Interviewer: The target is a bacterial deoxycytidine triphosphate deaminase: MAVSFIPGSESIHRIKNFIHKDTQTGEDKVYLTVKQIYSLDKKGSLDFGGSELNLAERKPLLPKKKLTEDKYGWWNLNQGTYLVQFNEQIELEEKEIAILESQEELLQNGCFHPVRIITAKEKLSFIPLNVGSQGIDIKQNARISALKIVNR

The starting design is a 69-residue minibinder: SFADDVIEEAKEFVKEQGFKPTPEQAKDLLIQAADALVDASEATKAAFKRVVENDPERRQELIERFLAD

Predicted structure:
């Protein structure tokens, strides 16, 4: 029954495709970064058995550079729900679980994504992002999420 | 030309992101790429977008050039 959070310096070893190791390593967490944002188009449907299940369509959003010579652009998001794809992949050890949560500054800007619990047999999937009425600007590779890994 | 610049911008985006767009995604990405070219006038962007929206032959040509290797 003993569980413990592992340090960020250890957790980073479960992460593939990080942008910058030191910047993404916290004391008890690792930060994940935005690769792509999608808007949702055409409503989906859910049912009990799956024969009438349809997912909303994803429309990839192209980030816009402020100046032509910039290397990275920005997503200027109005209120709504989006899907986020992270740059990183997670490879957990068998008895580890990961808890993915919104970074504090994302929350302070009136935006959030759901908490996700990820087991060793799962892959990090796209995550819905809710953007509040004030909108938000997100730069390519922004750190919007924190990942904490627990030994069980 | 502006159309060449738009196609190059869209190609760079899909290459960086590592996916193949569908024809519908390609149409939308061409429109977004035009808006992303900050040095172009709004009139130039608007004219390009009108062609993509309203000229099926020209739209198909642009999509084919965008999706070509």
């Amino acid at each position: 029954m003993a569980v413990s959070f592992i340090p960020g310096s250890e957790s980073i070893h479960r992460i593939k495709n990080f942008i910058h190791k030191d910047t993404q390593t916290g004391e008890d967490k690792v930060y994940l970064t935005v690769k792509q944002i999608y808007s949702l188009d055409k409503k989906g449907s859910l049912d009990f058995g799956g024969s009438e299940l349809n997912l909303a369509e994803r429309k990839p959003l192209l980030p816009k550079k402020k100046l032509t010579e910039d290397k990275y652009g920005w997503w200027n998001l109005n209120q709504g729900t989006y899907l986020v794809q992270f740059n990183e992949q997670i490879e957990l050890e068998e008895k580890e679980i990961a808890i993915l949560e919104s970074q504090e500054e994302l929350l302070q800007n009136g935006c959030f994504h759901p908490v996700r619990i990820i087991t060793a047999k799962e892959k990090l999937s796209f995550i819905p992002l809710n953007v509040g009425s004030q909108g938000i600007d997100i730069k390519q590779n922004a750190r919007i999420s924190a990942l904490k890994i627990v030994n069980r | 030309s502006f159309a060449d610049d738009v196609i190059e911008e869209a190609k760079e985006f899909v290459k960086e992101q590592g996916f193949k767009p569908t024809p519908e995604q390609a149409k939308d990405l061409l429109i977004q790429a035009a808006d992303a070219l900050v040095d172009a006038s709004e009139a130039t962007k608007a004219a390009f977008k009108r062609v993509v929206e309203n000229d099926p032959e020209r739209r198909q040509e642009l999509i084919e050039r965008f999706l070509a290797d």

How does it sit?

Designer: Its first two helices and their adjoining loops lie against a target strand and loop running from Lys59 to Thr68, with the first helix also reaching target Gln36. The structures and outcomes here are all computed predictions, not measurements.

Interviewer: What does F13Y/L37Q do?

Designer: Binder Phe13, in the first helix, rests against target Gln36, Leu62 and Pro63, while loop residue Leu37 has no lasting contact. The predicted effect is positive, and this design becomes the reference. Tyr13 keeps those neighbors, reaches Pro60 and hydrogen-bonds to Gln36. Gln37 stays uninvolved, and binder Val38 loses touch with target Thr68. Tyrosine's added hydroxyl plausibly helps, though neither mutation is tested alone.

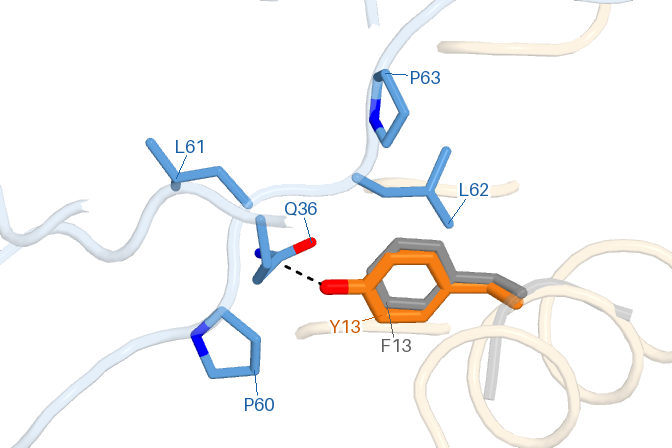
F13Y beside target Gln36 and Pro60 to Pro63, with the old side chain gray, the new one orange and target residues blue. Only one of the repeated predictions is pictured each time, with dashes for its possible hydrogen bonds; the text follows the consensus of the predictions, so the two can differ.

Interviewer: And E16Q/V38K?

Designer: Binder Glu16, in the first helix, grazes target Gln140, and loop residue Val38 leans on target Lys66 and Leu67. The design ranks far lower, with no reliable binding pose. A positive charge may be unwelcome beside this lysine-rich loop, but E16Q could contribute.

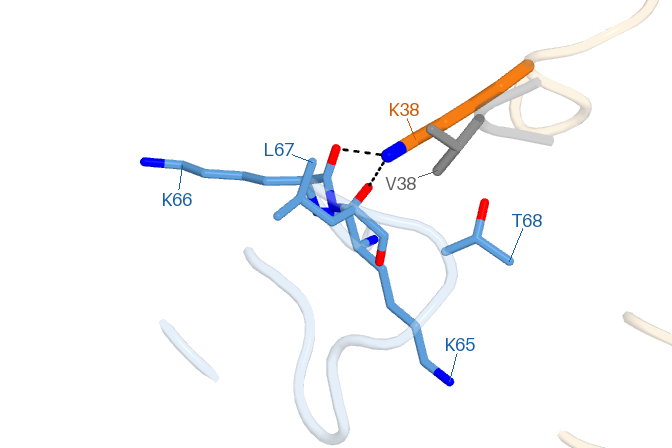
V38K with target Lys65, Lys66, Leu67 and Thr68.

Interviewer: What about D28P/A33M, in the second helix?

Designer: Binder Asp28 forms a salt bridge with target Lys59, and Ala33 brushes target Leu62. The pair is expected to hurt badly, and the binder cannot be placed with confidence. Proline removes the charge and tends to disrupt helices, while methionine adds bulk, so either could be responsible.

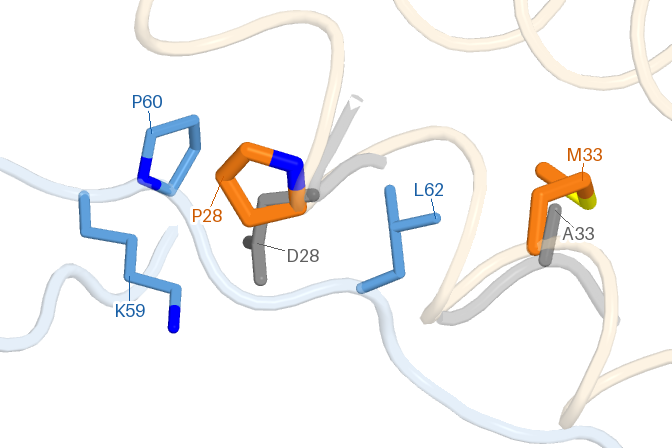
D28P/A33M near target Lys59, Pro60 and Leu62.

Interviewer: How does Q17A/D28E fare?

Designer: Binder Gln17, in the first helix, hydrogen-bonds to the backbone of target Lys35 and lies against Gln36, while Asp28 pairs with target Lys59. This design underperforms in silico. Glu28 keeps the salt bridge and binder Glu9 gains contact with target Leu62, but Ala17 only skims target Lys35, Gln36 and Gln85. The lost hydrogen bond is a plausible cost, though not an isolated one.

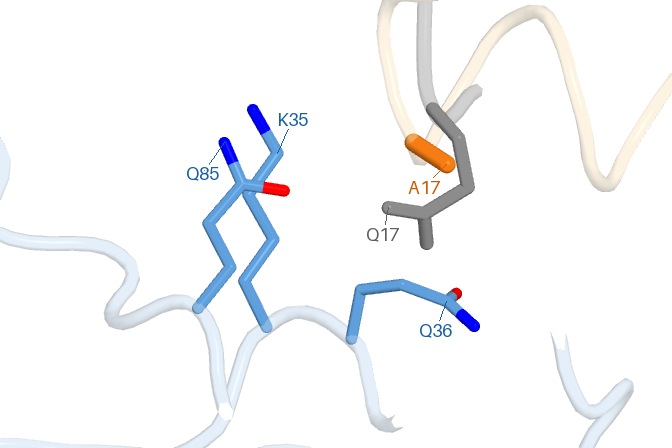
Q17A with target Lys35, Gln36 and Gln85.

Interviewer: And V38Q by itself?

Designer: Binder Val38 sits against target Lys66 and Leu67. The predicted effect is strongly negative. Gln38 touches target Leu67 and Thr68 and hydrogen-bonds to Thr68 and the Lys65 backbone, while binder Asp39 loses its bond to Thr68. New hydrogen bonds apparently cannot make up for losing a compact, nonpolar fit.

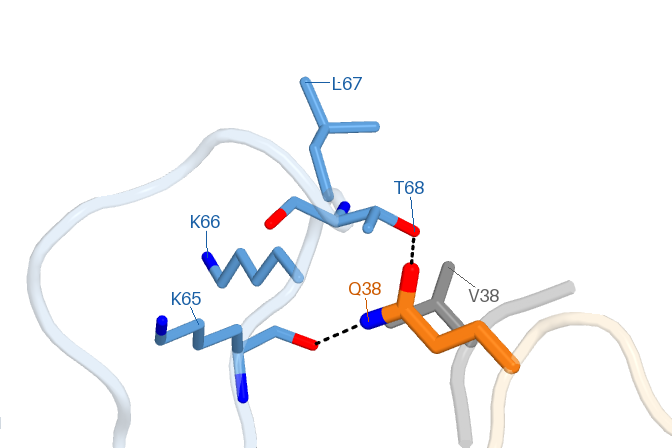
V38Q alongside target Lys65 through Thr68.

Interviewer: What happens with Y13P/Q17N?

Designer: Binder Tyr13 covers target Pro60, Leu62 and Pro63 and bonds to Gln36, and Gln17 holds the target's Lys35 backbone. The design ranks lower. Pro13 retains only Leu62, Asn17 hydrogen-bonds to Lys35, and binder Gln25 slips off target Pro60. Losing the ring and straining the helix probably matter, though the shorter amide may too.

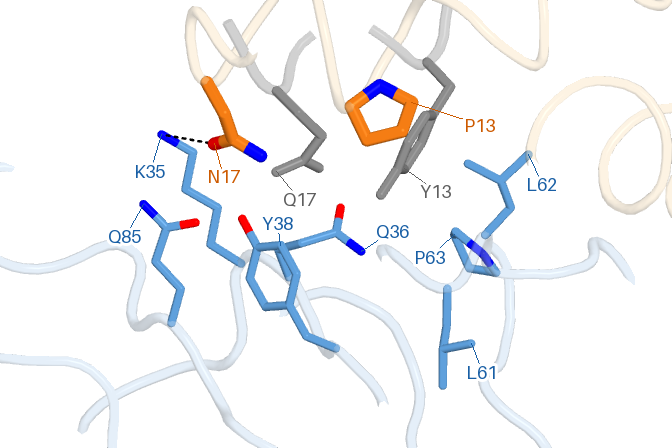
Y13P/Q17N among target Lys35, Gln36, Tyr38, Leu62 and Pro63.

Interviewer: And Q32L/D39Q?

Designer: Binder Gln32, in the second helix, hydrogen-bonds to the backbone of target Pro60 and Leu62 and nestles against Leu61 and Leu62. Loop residue Asp39 bonds to target Thr68. The design underperforms severely in silico, with no dependable pose. Leucine's side chain cannot make those backbone bonds, a likely problem, although two residues change together.

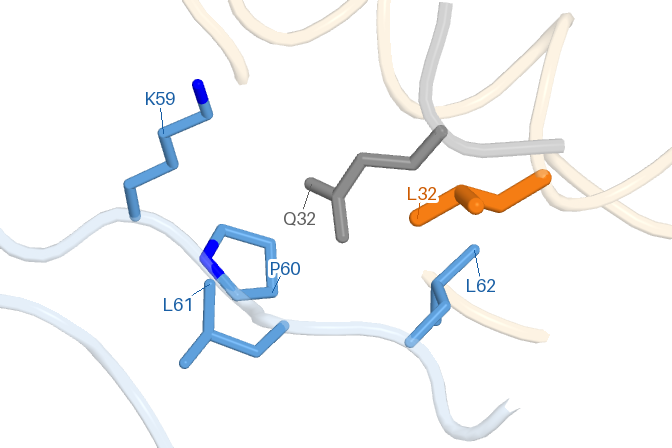
Q32L beside target Lys59 through Leu62.

Interviewer: What does E9R/A33R do?

Designer: Binder Glu9 and Ala33, in the first and second helices, both lightly touch target Leu62. These mutations are expected to hurt greatly, and no convincing complex emerges. Two long, positive side chains may crowd a nonpolar spot on an already positive target surface.

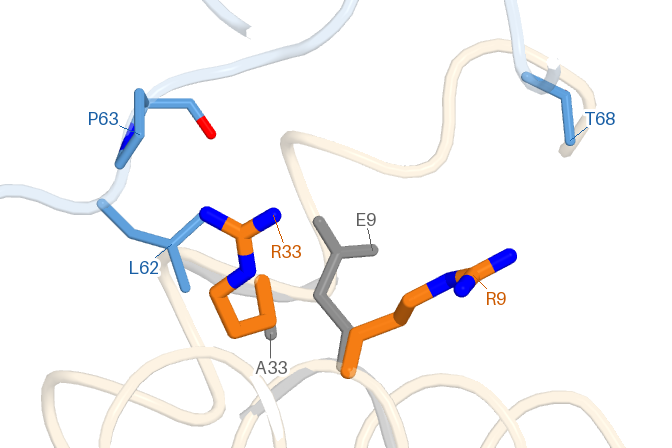
E9R/A33R laid onto the reference pose, with target Leu62, Pro63 and Thr68.

Interviewer: How about F19V/V38A?

Designer: Binder Phe19, in the loop after the first helix, rests on target Pro60, and Val38 on target Lys66 and Leu67. The design ranks much lower, and its placement is uncertain. Alanine may be too small to cover Leu67, but the effect of valine at position 19 cannot be separated out.

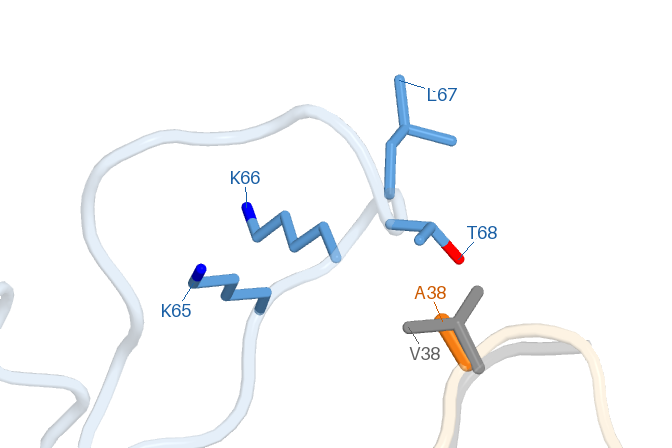
V38A with target Lys65 through Thr68.

Interviewer: And D28E/V38L?

Designer: Binder Asp28 pairs with target Lys59, and Val38 meets target Lys66 and Leu67. The predicted effect is negative. Glu28 preserves the salt bridge, and Leu38 shifts to Leu67 and Thr68. Binder Gln17 gains a backbone hydrogen bond with target Lys35, but binder Tyr13 and Asp39 lose their links to target Pro60 and Thr68, respectively. Leucine may fit less neatly than valine, yet both designs containing D28E rank lower, so it remains suspect too.

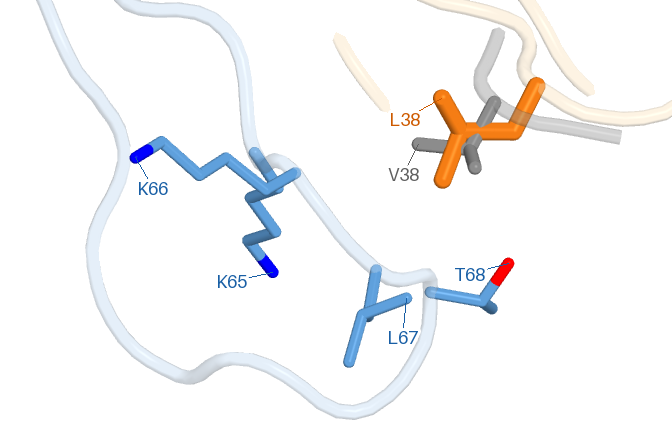
V38L next to target Lys65 through Thr68.

Interviewer: What about K20E?

Designer: Binder Lys20, in the loop after the first helix, makes no persistent target contact. The design ranks about level with the reference, which stays. Glu20 makes none either, so the charge reversal is probably too remote to matter.

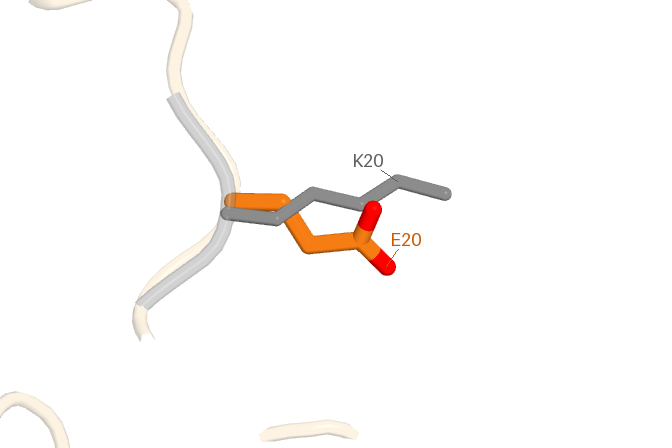
K20E, with no target residue close enough to draw.

Interviewer: And Q32W?

Designer: Binder Gln32 grips the backbone of target Pro60 and Leu62. This mutation is expected to hurt substantially, leaving no trustworthy pose. As a lone change, it shows that the position matters in the predictions. Tryptophan is bulky and presumably cannot reproduce the amide's hydrogen bonds.

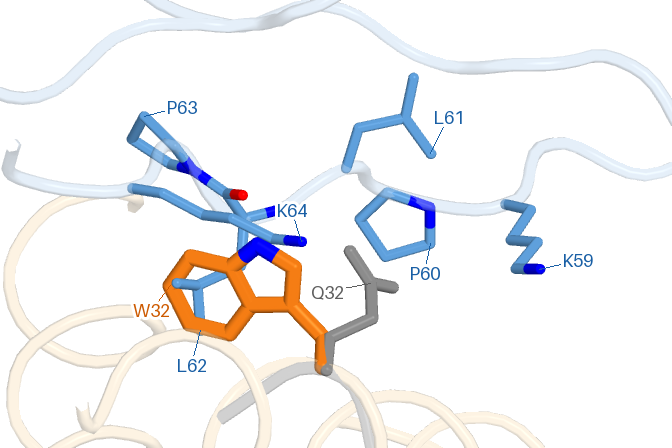
Q32W laid onto the reference pose, with target Lys59 through Lys64.

Interviewer: What does F19L do?

Designer: Binder Phe19 lies against target Pro60. The design outperforms the reference by a wide margin in silico and replaces it. Leu19 only grazes target Gln36, Tyr38 and Pro60, while binder Tyr13 and Gln17 lose their packing against Pro60 and Gln36, respectively. The contacts do not explain the gain. Leucine's shape may let the loop settle better, but that is a guess.

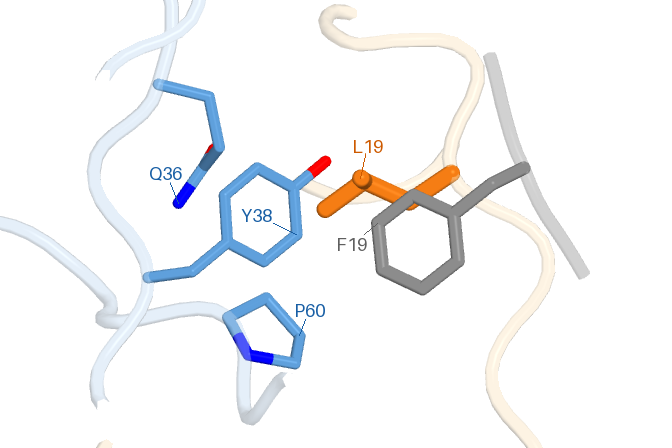
F19L with target Gln36, Tyr38 and Pro60.

Interviewer: And I7V?

Designer: Binder Ile7, in the first helix, has no regular contact with the target. The predicted effect is neutral, so the reference keeps isoleucine. Val7 also stays clear, and the fold seems to tolerate the small trim.

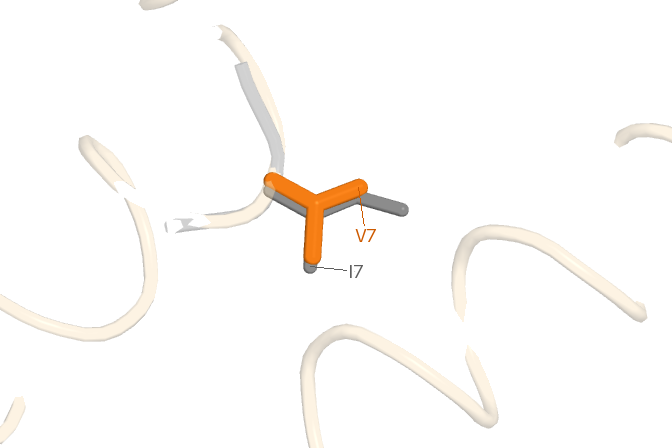
I7V, with no target residue near enough to show.

Interviewer: How does A36K fare?

Designer: Binder Ala36, at the end of the second helix, just reaches target Leu62 and Lys64. The design ranks far lower, without a credible pose. Lysine probably crowds the site and repels Lys64, so a light contact need not mean spare room.

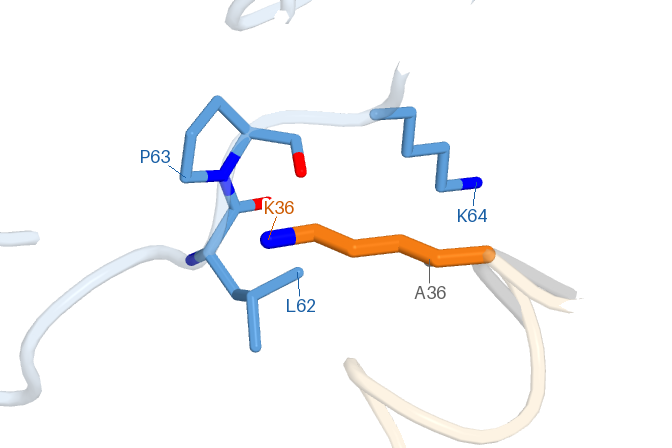
A36K laid onto the reference pose, with target Leu62, Pro63 and Lys64.

Interviewer: What about Q25M/Q32M?

Designer: Binder Gln25, in the second helix, hydrogen-bonds to the backbone of target Arg58 and touches Pro60, while Gln32 bonds to the Pro60 and Leu62 backbone. The predicted effect is sharply negative, and the binder finds no reliable position. Methionine has similar reach but no amide, again suggesting that backbone hydrogen bonds matter. The share due to Q25M is unknown.

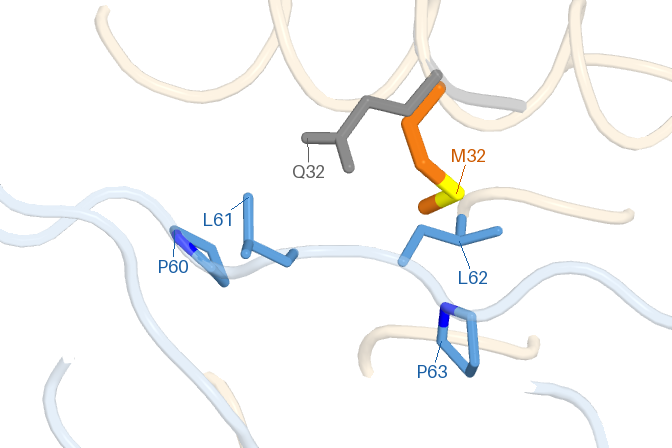
Q32M laid onto the reference pose, with target Pro60 through Pro63.

Interviewer: And D39T?

Designer: Binder Asp39 hydrogen-bonds to target Thr68. The ranking is essentially unchanged, and the reference stays. Thr39 merely brushes Thr68, so that bond looks dispensable, which also points to position 32 as the likelier trouble in Q32L/D39Q.

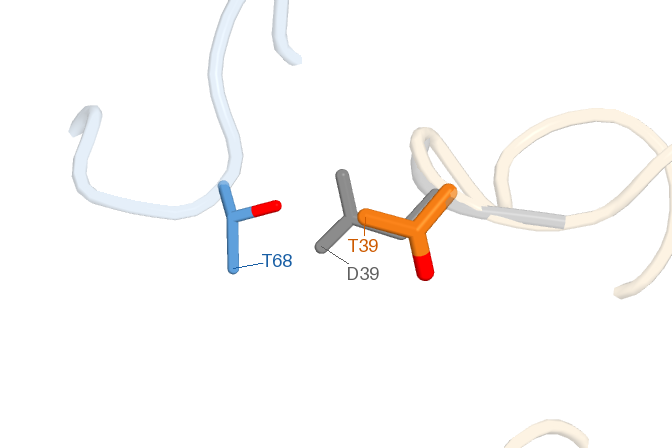
D39T beside target Thr68.

Interviewer: Which design is best overall?

Designer: The one carrying F13Y/F19L/L37Q, which ranks far higher than the start and has a confidently predicted interface: SFADDVIEEAKEYVKEQGLKPTPEQAKDLLIQAADAQVDASEATKAAFKRVVENDPERRQELIERFLAD

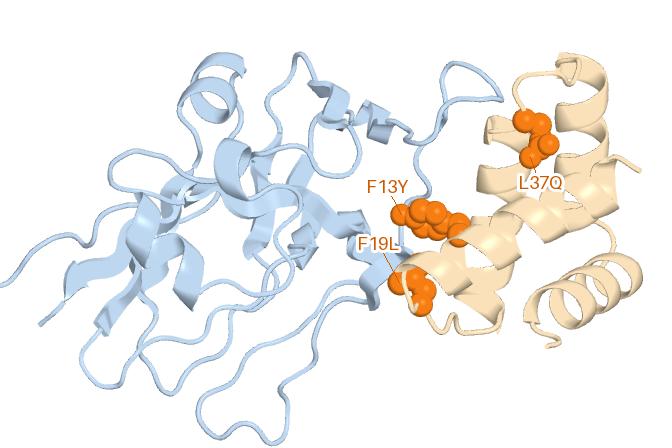
The whole final complex, with the target pale blue, the binder pale orange and side chains that differ from the start as orange spheres.

Interviewer: So what does this target want from a binder?

Designer: The predictions favor glutamine at binder position 32, bonding to the backbone of target Pro60 and Leu62, and a compact, nonpolar valine at 38 against target Leu67. Leucine is clearly preferred over phenylalanine at 19, and a small residue looks safest at 36.

With less certainty, since they change only in pairs, the predictions favor tyrosine at 13 against target Gln36, Leu62 and Pro63, glutamines at 17 and 25 for the target's Lys35 and Arg58 backbone, aspartate at 28 for target Lys59, and alanine at 33. Binder Leu29 also covers target Pro60 and Leu62, but is never varied. Positions 7, 20 and 39 tolerate the substitutions tried.

The predictions argue against replacing the backbone-binding amides with nonpolar side chains, putting proline in the interface helices, or adding bulky positive residues beside target Leu62 and its neighboring lysine-rich loop.